Interviewer: The most distinctive residue of this site is an arginine on a target helix, flanked by leucines. What protein is it in, and what sits against it?

Designer: The target is an archaeal flavin-nucleotide-binding protein, and its partner is a 74-residue minibinder. Every effect on binding that we discuss, like every structure, is computed rather than measured.

Interviewer: Here is the target: MRRADKEISDPDEIRRALKGTQYMTLAMVKEGEPYLVSLSHGYDEERNSLYFHSASEGKKLDYMRASPSVWGQVVVDHGYAEDECTHRYATVMFKGRVRFLESLEDKRRAFSTMINQLDPNPEPLLKRLLNSEGLKTTVVGEIQIEKVTGKKSPGIVI

And the starting binder: NSAAEDRREAEELAGVLRELDRQGFTFVQYEAFIDANRARLTPAQREFGELFLDALVLSRYSGDREEIFDRLLQ

Computed backbone of the complex, before any changes:
């Protein structure tokens, strides 16, 4: 017997899902036309923000410049439960506003957040980052989260 | 060295690094490879290697697969 999905009511589960995932799907709209992209991210708990970086041009940047309000999600996949004949997962959905970071300090914070979250051996990358001149011209985005909700399969703890 | 000679030398190192990429080298392995071979590298190759290591960090999470080697050889 299948159980209905449950709302995630614990804010710590929300934070763990954002921190424990490797990429997000973003939904954007320009002139009524929707567009989706998947991006690696880093979650900054202190600022309640998601970071990403991008090449200097692209369709996602055109959409974000036209309208900085985005929706997105992360999925925590617990695989297929054969004894229940279903996939077990949690989804955290968010609404946020994109801004592009300008200062080296902000960009270093964003990259450090991503490296620490995404790489199993962050220290060599962090050391390299401190001295990289190219960061000045790298496009780095911050999504300030404005709303967040979550749903999970019964019995999942994030 | 002339600009053309520097470019040829950088292309030689890029060819080697592309093969290592096919083998699945991590950042640390690339860093160790460049360091271990520093004495054999020309000044142009050393500079290219440093730019390559920078690019591995700065292009790591872009979502767009940008060819690091083509960009650096411009």
């Amino acid at each position: 017997m299948r159980r209905a999905d449950k709302e995630i009511s614990d804010p710590d589960e929300i934070r763990r899902a954002l921190k424990g995932t490797q990429y997000m799907t973003l939904a954007m709209v320009k002139e009524g036309e929707p567009y989706l992209v998947s991006l690696s991210h880093g979650y900054d708990e202190e600022r309640n923000s998601l970071y990403f970086h991008s090449a200097s041009e692209g369709k996602k940047l055109d959409y974000m410049r036209a309208s900085p309000s985005v929706w997105g999600q992360v999925v925590v996949d617990h695989g297929y439960a054969e004894d229940e004949c279903t996939h077990r997962y949690a989804t955290v959905m968010f609404k946020g506003r994109v801004r592009f970071l300008e200062s080296l300090e902000d960009k270093r914070r964003a990259f450090s957040t991503m490296i620490n979250q995404l790489d199993p051996n962050p220290e060599p990358l962090l050391k390299r980052l401190l001295n990289s001149e190219g960061l000045k011209t790298t496009v780095v985005g911050e999504i300030q989260i404005e709303k967040v909700t979550g749903k999970k399969s019964p019995g999942i703890v994030i | 060295n002339s600009a053309a000679e520097d470019r040829r030398e950088a292309e030689e190192l890029a060819g080697v690094l592309r093969e290592l990429d096919r083998q699945g080298f991590t950042f640390v392995q690339y860093e160790a490879f460049i360091d271990a071979n520093r004495a054999r590298l020309t000044p142009a190759q050393r500079e290219f290697g440093e730019l390559f290591l920078d690019a591995l960090v700065l292009s790591r999470y872009s979502g767009d697969r940008e060819e690091i080697f083509d960009r650096l050889l411009q």

How do they meet?

Designer: The arginine is the target's R128. From the binder's third helix, E50 and D54 form salt bridges with it, L53 and V57 pack against it, and L58 lies nearby. The second helix adds F27 and V28. In the loop after the third helix, R60 pairs with the target's D119, and Y61 rests against the target's S40, M114, I115 and L118. Each variant mutates the template, meaning the best binder so far.

Interviewer: What does E31A/R60E do?

Designer: It ranks far worse, with no reliable pose. E31, in the second helix, has no lasting target contact, but R60 pairs with the target's D119 and leans on L125. A glutamate there would probably repel the aspartate.

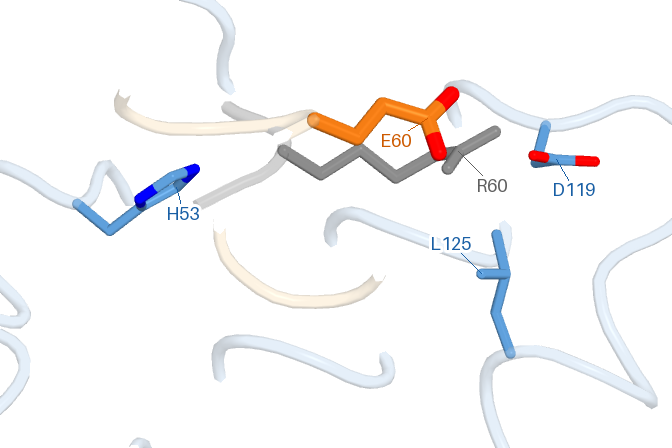
R60E near the target's H53, D119 and L125, with the old side chain gray, the new one orange and target residues blue. These views use one predicted model apiece and draw its polar contacts as dashes; the text follows the consensus of the predictions, so the two can differ.

Interviewer: And D21N/S59M?

Designer: Predicted binding is stronger, and this becomes the template. Position 21, in the first helix, stays off the interface, and methionine at 59 only grazes the target's H53, as serine does. R60 gains packing against the target's D119. Methionine suits a helix better than serine and may steady this end, but the contacts explain little.

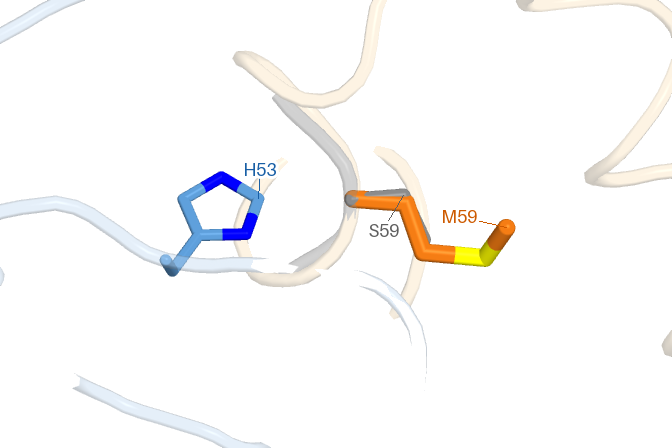
S59M beside the target's H53.

Interviewer: How does L53I/R60P fare?

Designer: It is a much poorer predicted binder, without a dependable pose. Isoleucine branches close to the backbone and may fit the target's R128 less well than leucine. Proline gives up the salt bridge to the target's D119 and constrains the loop. Either could be responsible.

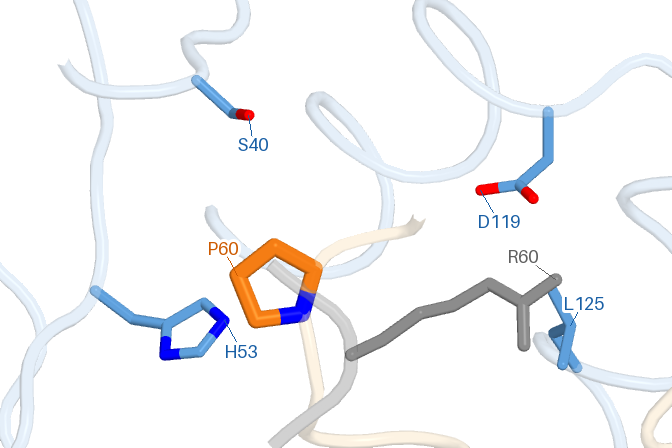
R60P laid onto the template's pose, with the target's S40, H53, D119 and L125.

Interviewer: What about F27W/S62Y?

Designer: That ranks far worse, and its placement is uncertain. F27 packs against the target's P124, L125 and R128, where tryptophan may be too large. Tyrosine also adds bulk at S62, a loop residue that just brushes the target's H53.

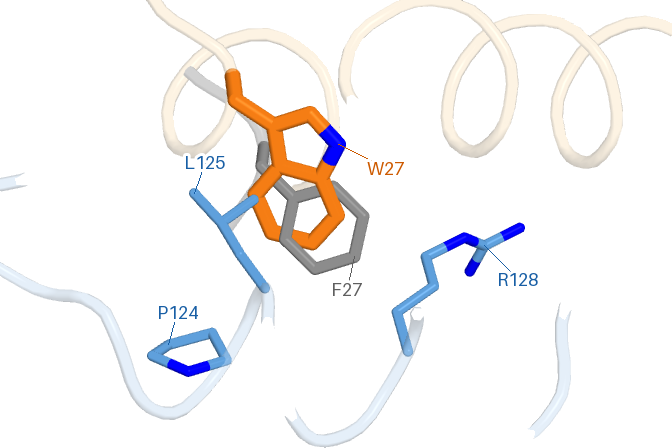
F27W with the target's P124, L125 and R128.

Interviewer: What comes of F33W/M59S?

Designer: Predicted binding is weaker. Position 33, in the second helix, stays clear of the target, and 59 still only skims H53. The binder's L58 trades the target's S132 for F111. Restoring serine may undo part of the earlier gain, though tryptophan's effect is mixed in.

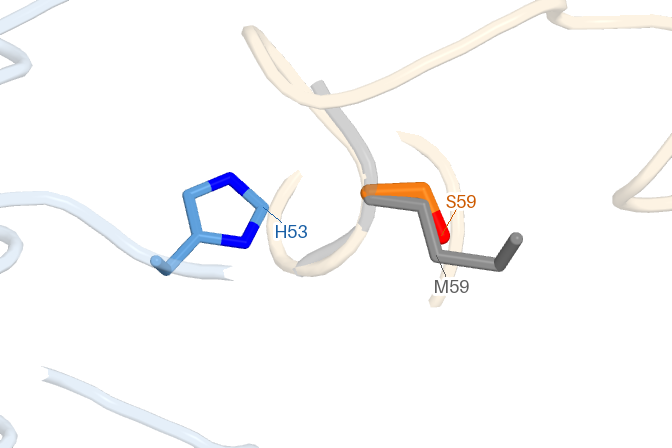
M59S next to the target's H53.

Interviewer: Suppose we take V57R/M59K?

Designer: It ranks far worse, and no convincing complex emerges. V57 nestles among the target's L125, R128 and L129. Arginine would push a long, positive side chain into a greasy spot beside another arginine, and lysine adds more positive charge nearby.

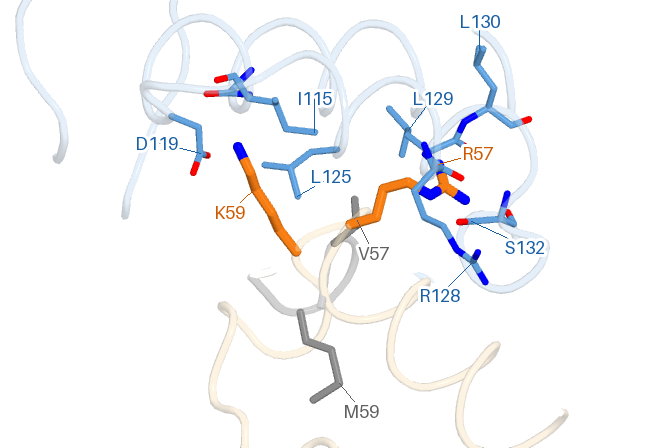
V57R/M59K laid onto the template's pose, with target residues including D119, L125, R128 and L129.

Interviewer: And F27M/Y61V?

Designer: This is a far poorer predicted binder, with no trustworthy pose. Both aromatic rings go. In the template, Y61 packs on the target's S40, H53, M114, I115 and L118, and hydrogen bonds to D119 and, through the backbone, H53. Valine probably cannot fill that space, while methionine lacks F27's flat face.

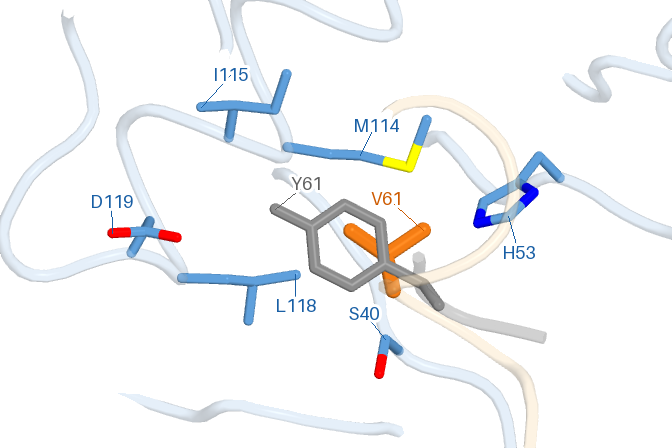
Y61V among the target's S40, H53, M114, I115, L118 and D119.

Interviewer: Where does E50R/L58F land?

Designer: It ranks much worse. R50 keeps the backbone hydrogen bond to the target's R128 but loses the salt bridge. F58 retains leucine's contacts with the target's S132, G134 and L135 and adds F111, L129 and H53. Meanwhile the binder's D54, V57 and Y61 each lose some packing, so the ring may gain room at its neighbours' expense.

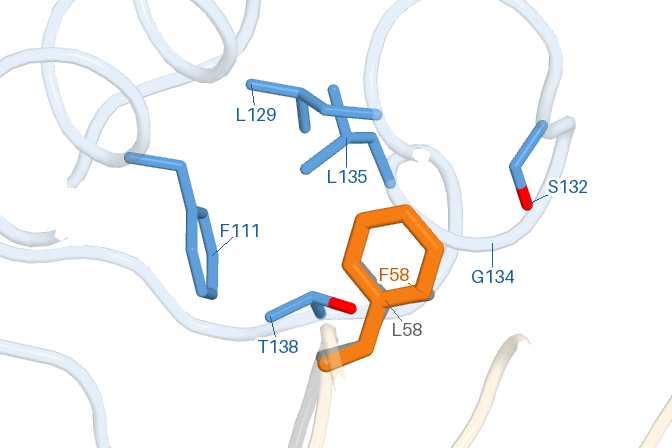
L58F with the target's F111, L129, S132, G134, L135 and T138.

Interviewer: What happens with E50R/M59K?

Designer: Predicted binding is much weaker. Position 50 again loses its salt bridge to the target's R128. K59 packs on the target's H53 and pairs with D119, while the binder's R60 leaves D119 for G134. The charge reversal shared with the previous variant is a plausible culprit, though never isolated.

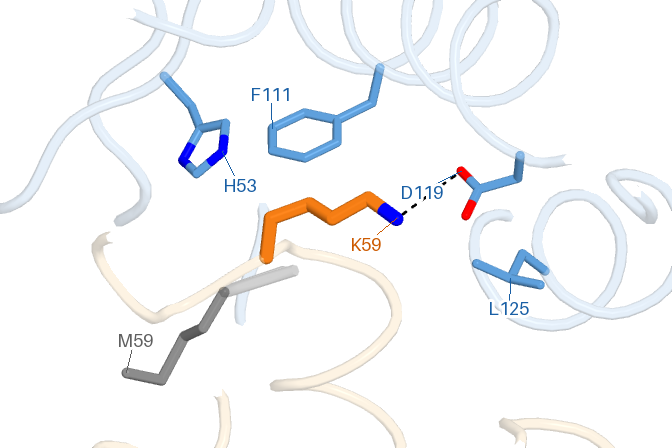
M59K with the target's H53, F111, D119 and L125.

Interviewer: How about E50D/L58K?

Designer: It ranks far worse and finds no clear pose. Aspartate keeps the negative charge but may fall short of the target's R128. Lysine brings a charge to where leucine lies against the target's G134 and L135, which is likely costly.

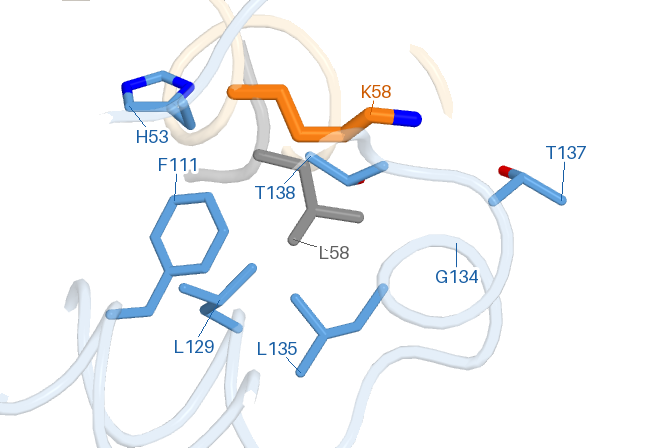
L58K with target residues including F111, L129, G134 and L135.

Interviewer: And E50M/V57G?

Designer: The result is a much poorer predicted binder whose position is unresolved. Methionine cannot form a salt bridge with the target's R128. Glycine removes the side chain that meets the target's L125 and L129, and tends to loosen a helix too.

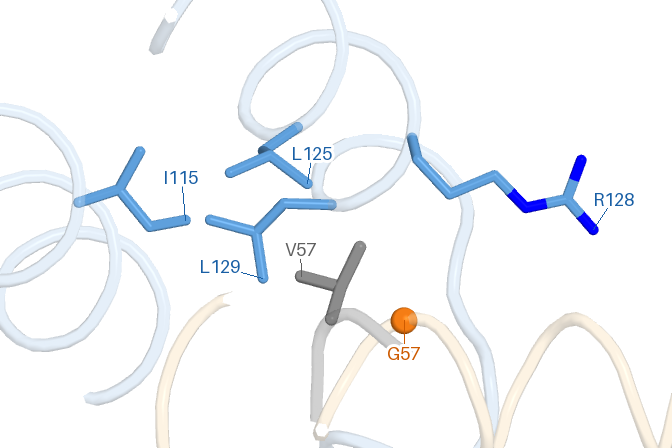
V57G laid onto the template's pose, with the target's I115, L125, R128 and L129.

Interviewer: What does E50D/L58Q give?

Designer: Far weaker predicted binding, again without a firm pose. Glutamine is neutral, so a charge at 58 cannot be the whole explanation for E50D/L58K. Any polar group may be unwelcome by the target's L135, or the shortened acid may hurt both variants.

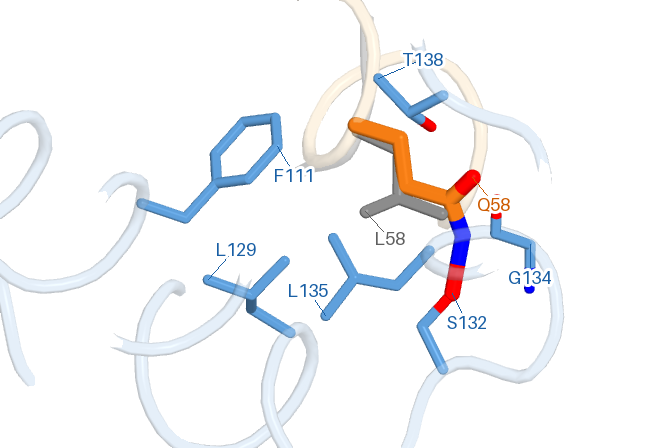
L58Q with the target's F111, L129, S132, G134, L135 and T138.

Interviewer: What about E50L/D54N?

Designer: It ranks much worse, with no credible docking. Both acids that pair with the target's R128 disappear. Asparagine could in principle keep D54's hydrogen bond to the target's S132, but neither replacement offsets the arginine's charge.

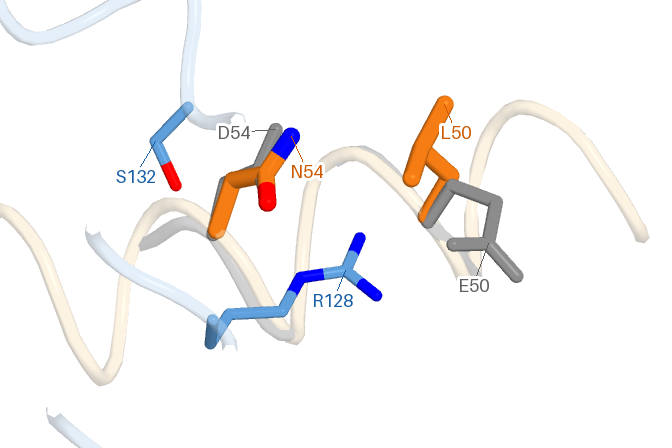
E50L/D54N laid onto the template's pose, with the target's R128 and S132.

Interviewer: How does R60F/Y61F compare?

Designer: It is a poorer predicted binder. F60 still packs on the target's D119 and L125, without the salt bridge. F61 keeps tyrosine's packing and adds the target's F111, but loses the hydrogen bonds to D119 and H53. The binder's D54 and L58 also let go of the target's S132. Packing alone seems not to replace these polar links.

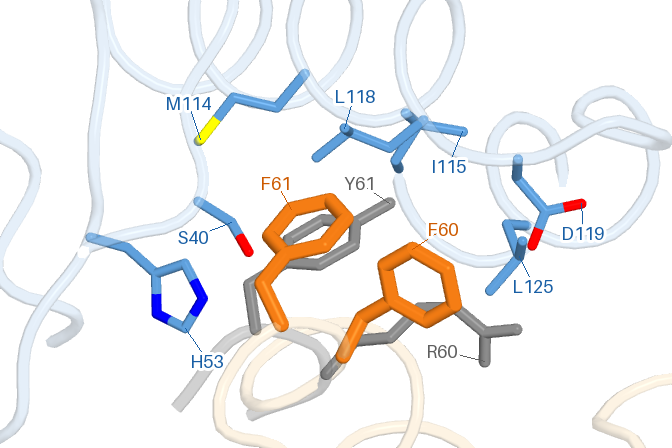
R60F/Y61F with the target's S40, H53, M114, I115, L118, D119 and L125.

Interviewer: And F33W/E67N?

Designer: It ranks better and becomes the template. Neither position holds a steady target contact, before or after. The loop changes, though: the binder's R60 and S62 gain backbone hydrogen bonds to the target's H53, and D64 bonds to the backbone of the target's A55. R60 loses its packing on D119 but keeps the salt bridge.

Interviewer: Doesn't F33W also appear in a variant that ranks worse?

Designer: Yes, alongside M59S, so its own effect remains unknown. Here the pair may act indirectly, perhaps by letting the loop, which includes position 67, settle against the target.

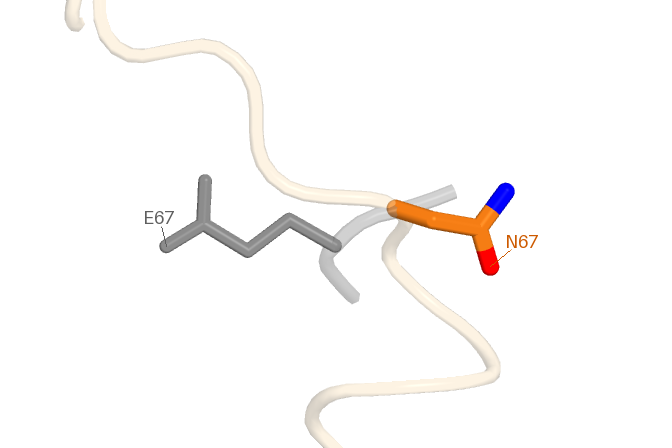
E67N, with no target residue close enough to be drawn.

Interviewer: What follows from F27E/E66V?

Designer: Predicted binding is far weaker, and the pose is unreliable. E66, in the loop, only brushes the target's A55. Glutamate at 27 might seem to suit the target's R128, but it removes the ring covering P124 and L125, which is probably the greater loss.

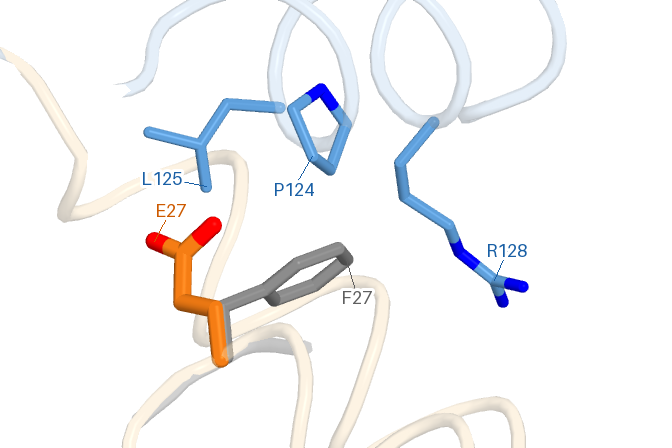
F27E laid onto the template's pose, with the target's P124, L125 and R128.

Interviewer: How does R60Q/S62F do?

Designer: It ranks far worse. Q60 hardly reaches the target's D119 and L125, and the salt bridge is gone. F62 packs on the target's H53, S54 and A55, but both mutated positions lose their backbone bonds to H53. The binder's Y61 and D54 also lose hydrogen bonds, to the target's D119 and S132 respectively. The added packing apparently cannot compensate.

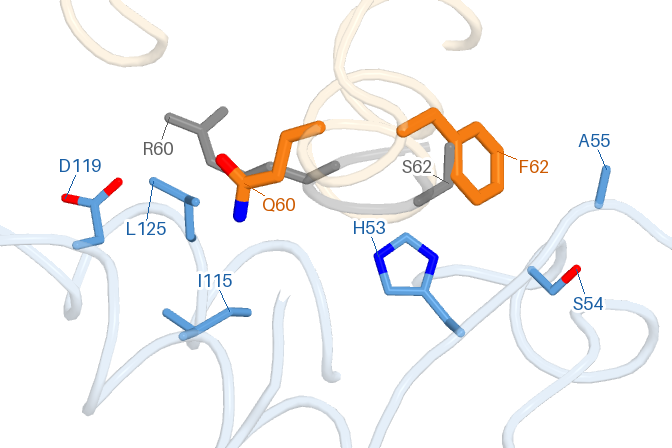
R60Q/S62F with the target's H53, S54, A55, I115, D119 and L125.

Interviewer: And F27R/D64S?

Designer: That is a much poorer predicted binder, with no settled pose. Arginine replaces the ring with a positive charge near the target's R128. Serine cannot keep the salt bridge between the binder's D64 and the target's K60. Both changes look unfavorable.

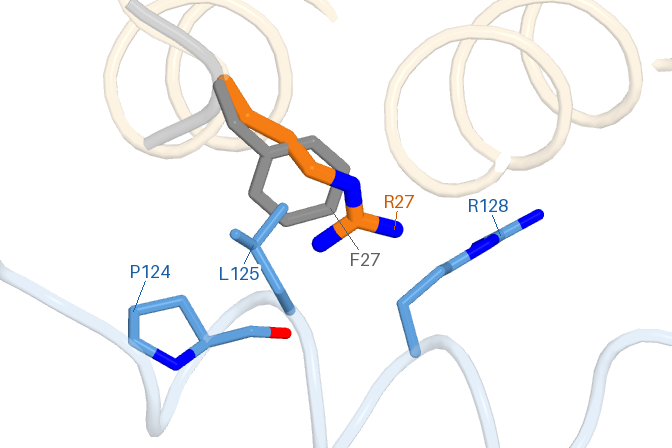
F27R laid onto the template's pose, with the target's P124, L125 and R128.

Interviewer: What about V28I/E66K?

Designer: It ranks far worse. I28 packs on the target's P124 just as valine does, and K66 loses the faint touch on A55. The loop shifts: the binder's L58 replaces R60 in bonding to the target's H53, and D64 loses its bonds to the target's A55 and K60. The new lysine may draw D64 away or repel K60, but that is an inference.

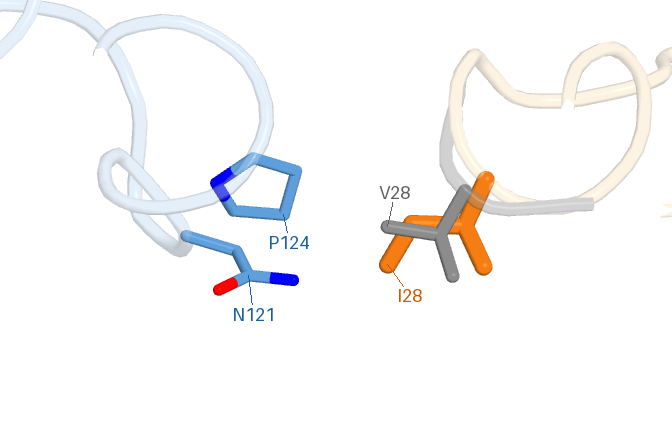
V28I with the target's N121 and P124.

Interviewer: Which design comes out on top?

Designer: The one carrying D21N/F33W/S59M/E67N. It ranks far better than the start and has a confident predicted interface, although none of its mutated side chains grips the target.

Its sequence is: NSAAEDRREAEELAGVLRELNRQGFTFVQYEAWIDANRARLTPAQREFGELFLDALVLMRYSGDRENIFDRLLQ

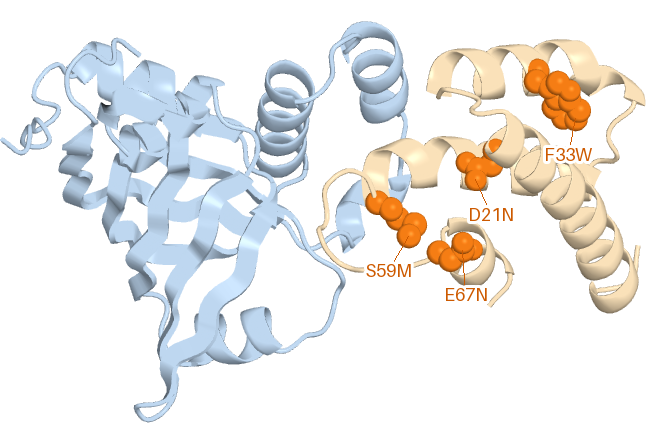
The final complex, with the target pale blue, the binder pale orange and side chains that differ from the start as orange spheres.

Interviewer: So what does this target want from a binder?

Designer: Mutations come in pairs here, so preferences at single positions are inferred. The predictions favor acids at binder positions 50 and 54, glutamate and aspartate respectively, around the target's R128. They favor nonpolar side chains of the existing sizes along the target's P124 to L135 stretch: the binder's F27, V28, L53, V57 and L58.

In the binder's loop, they favor R60 and Y61 both engaging the target's D119, with the tyrosine ring against I115 and L118. A small S62 lies by the target's H53, and an acidic D64 reaches the target's A55 and K60.

They disfavor positive charge near R128, polar groups on the nonpolar patch, and extra bulk that costs salt bridges or hydrogen bonds. The predicted gains come from keeping those contact residues and changing positions around them.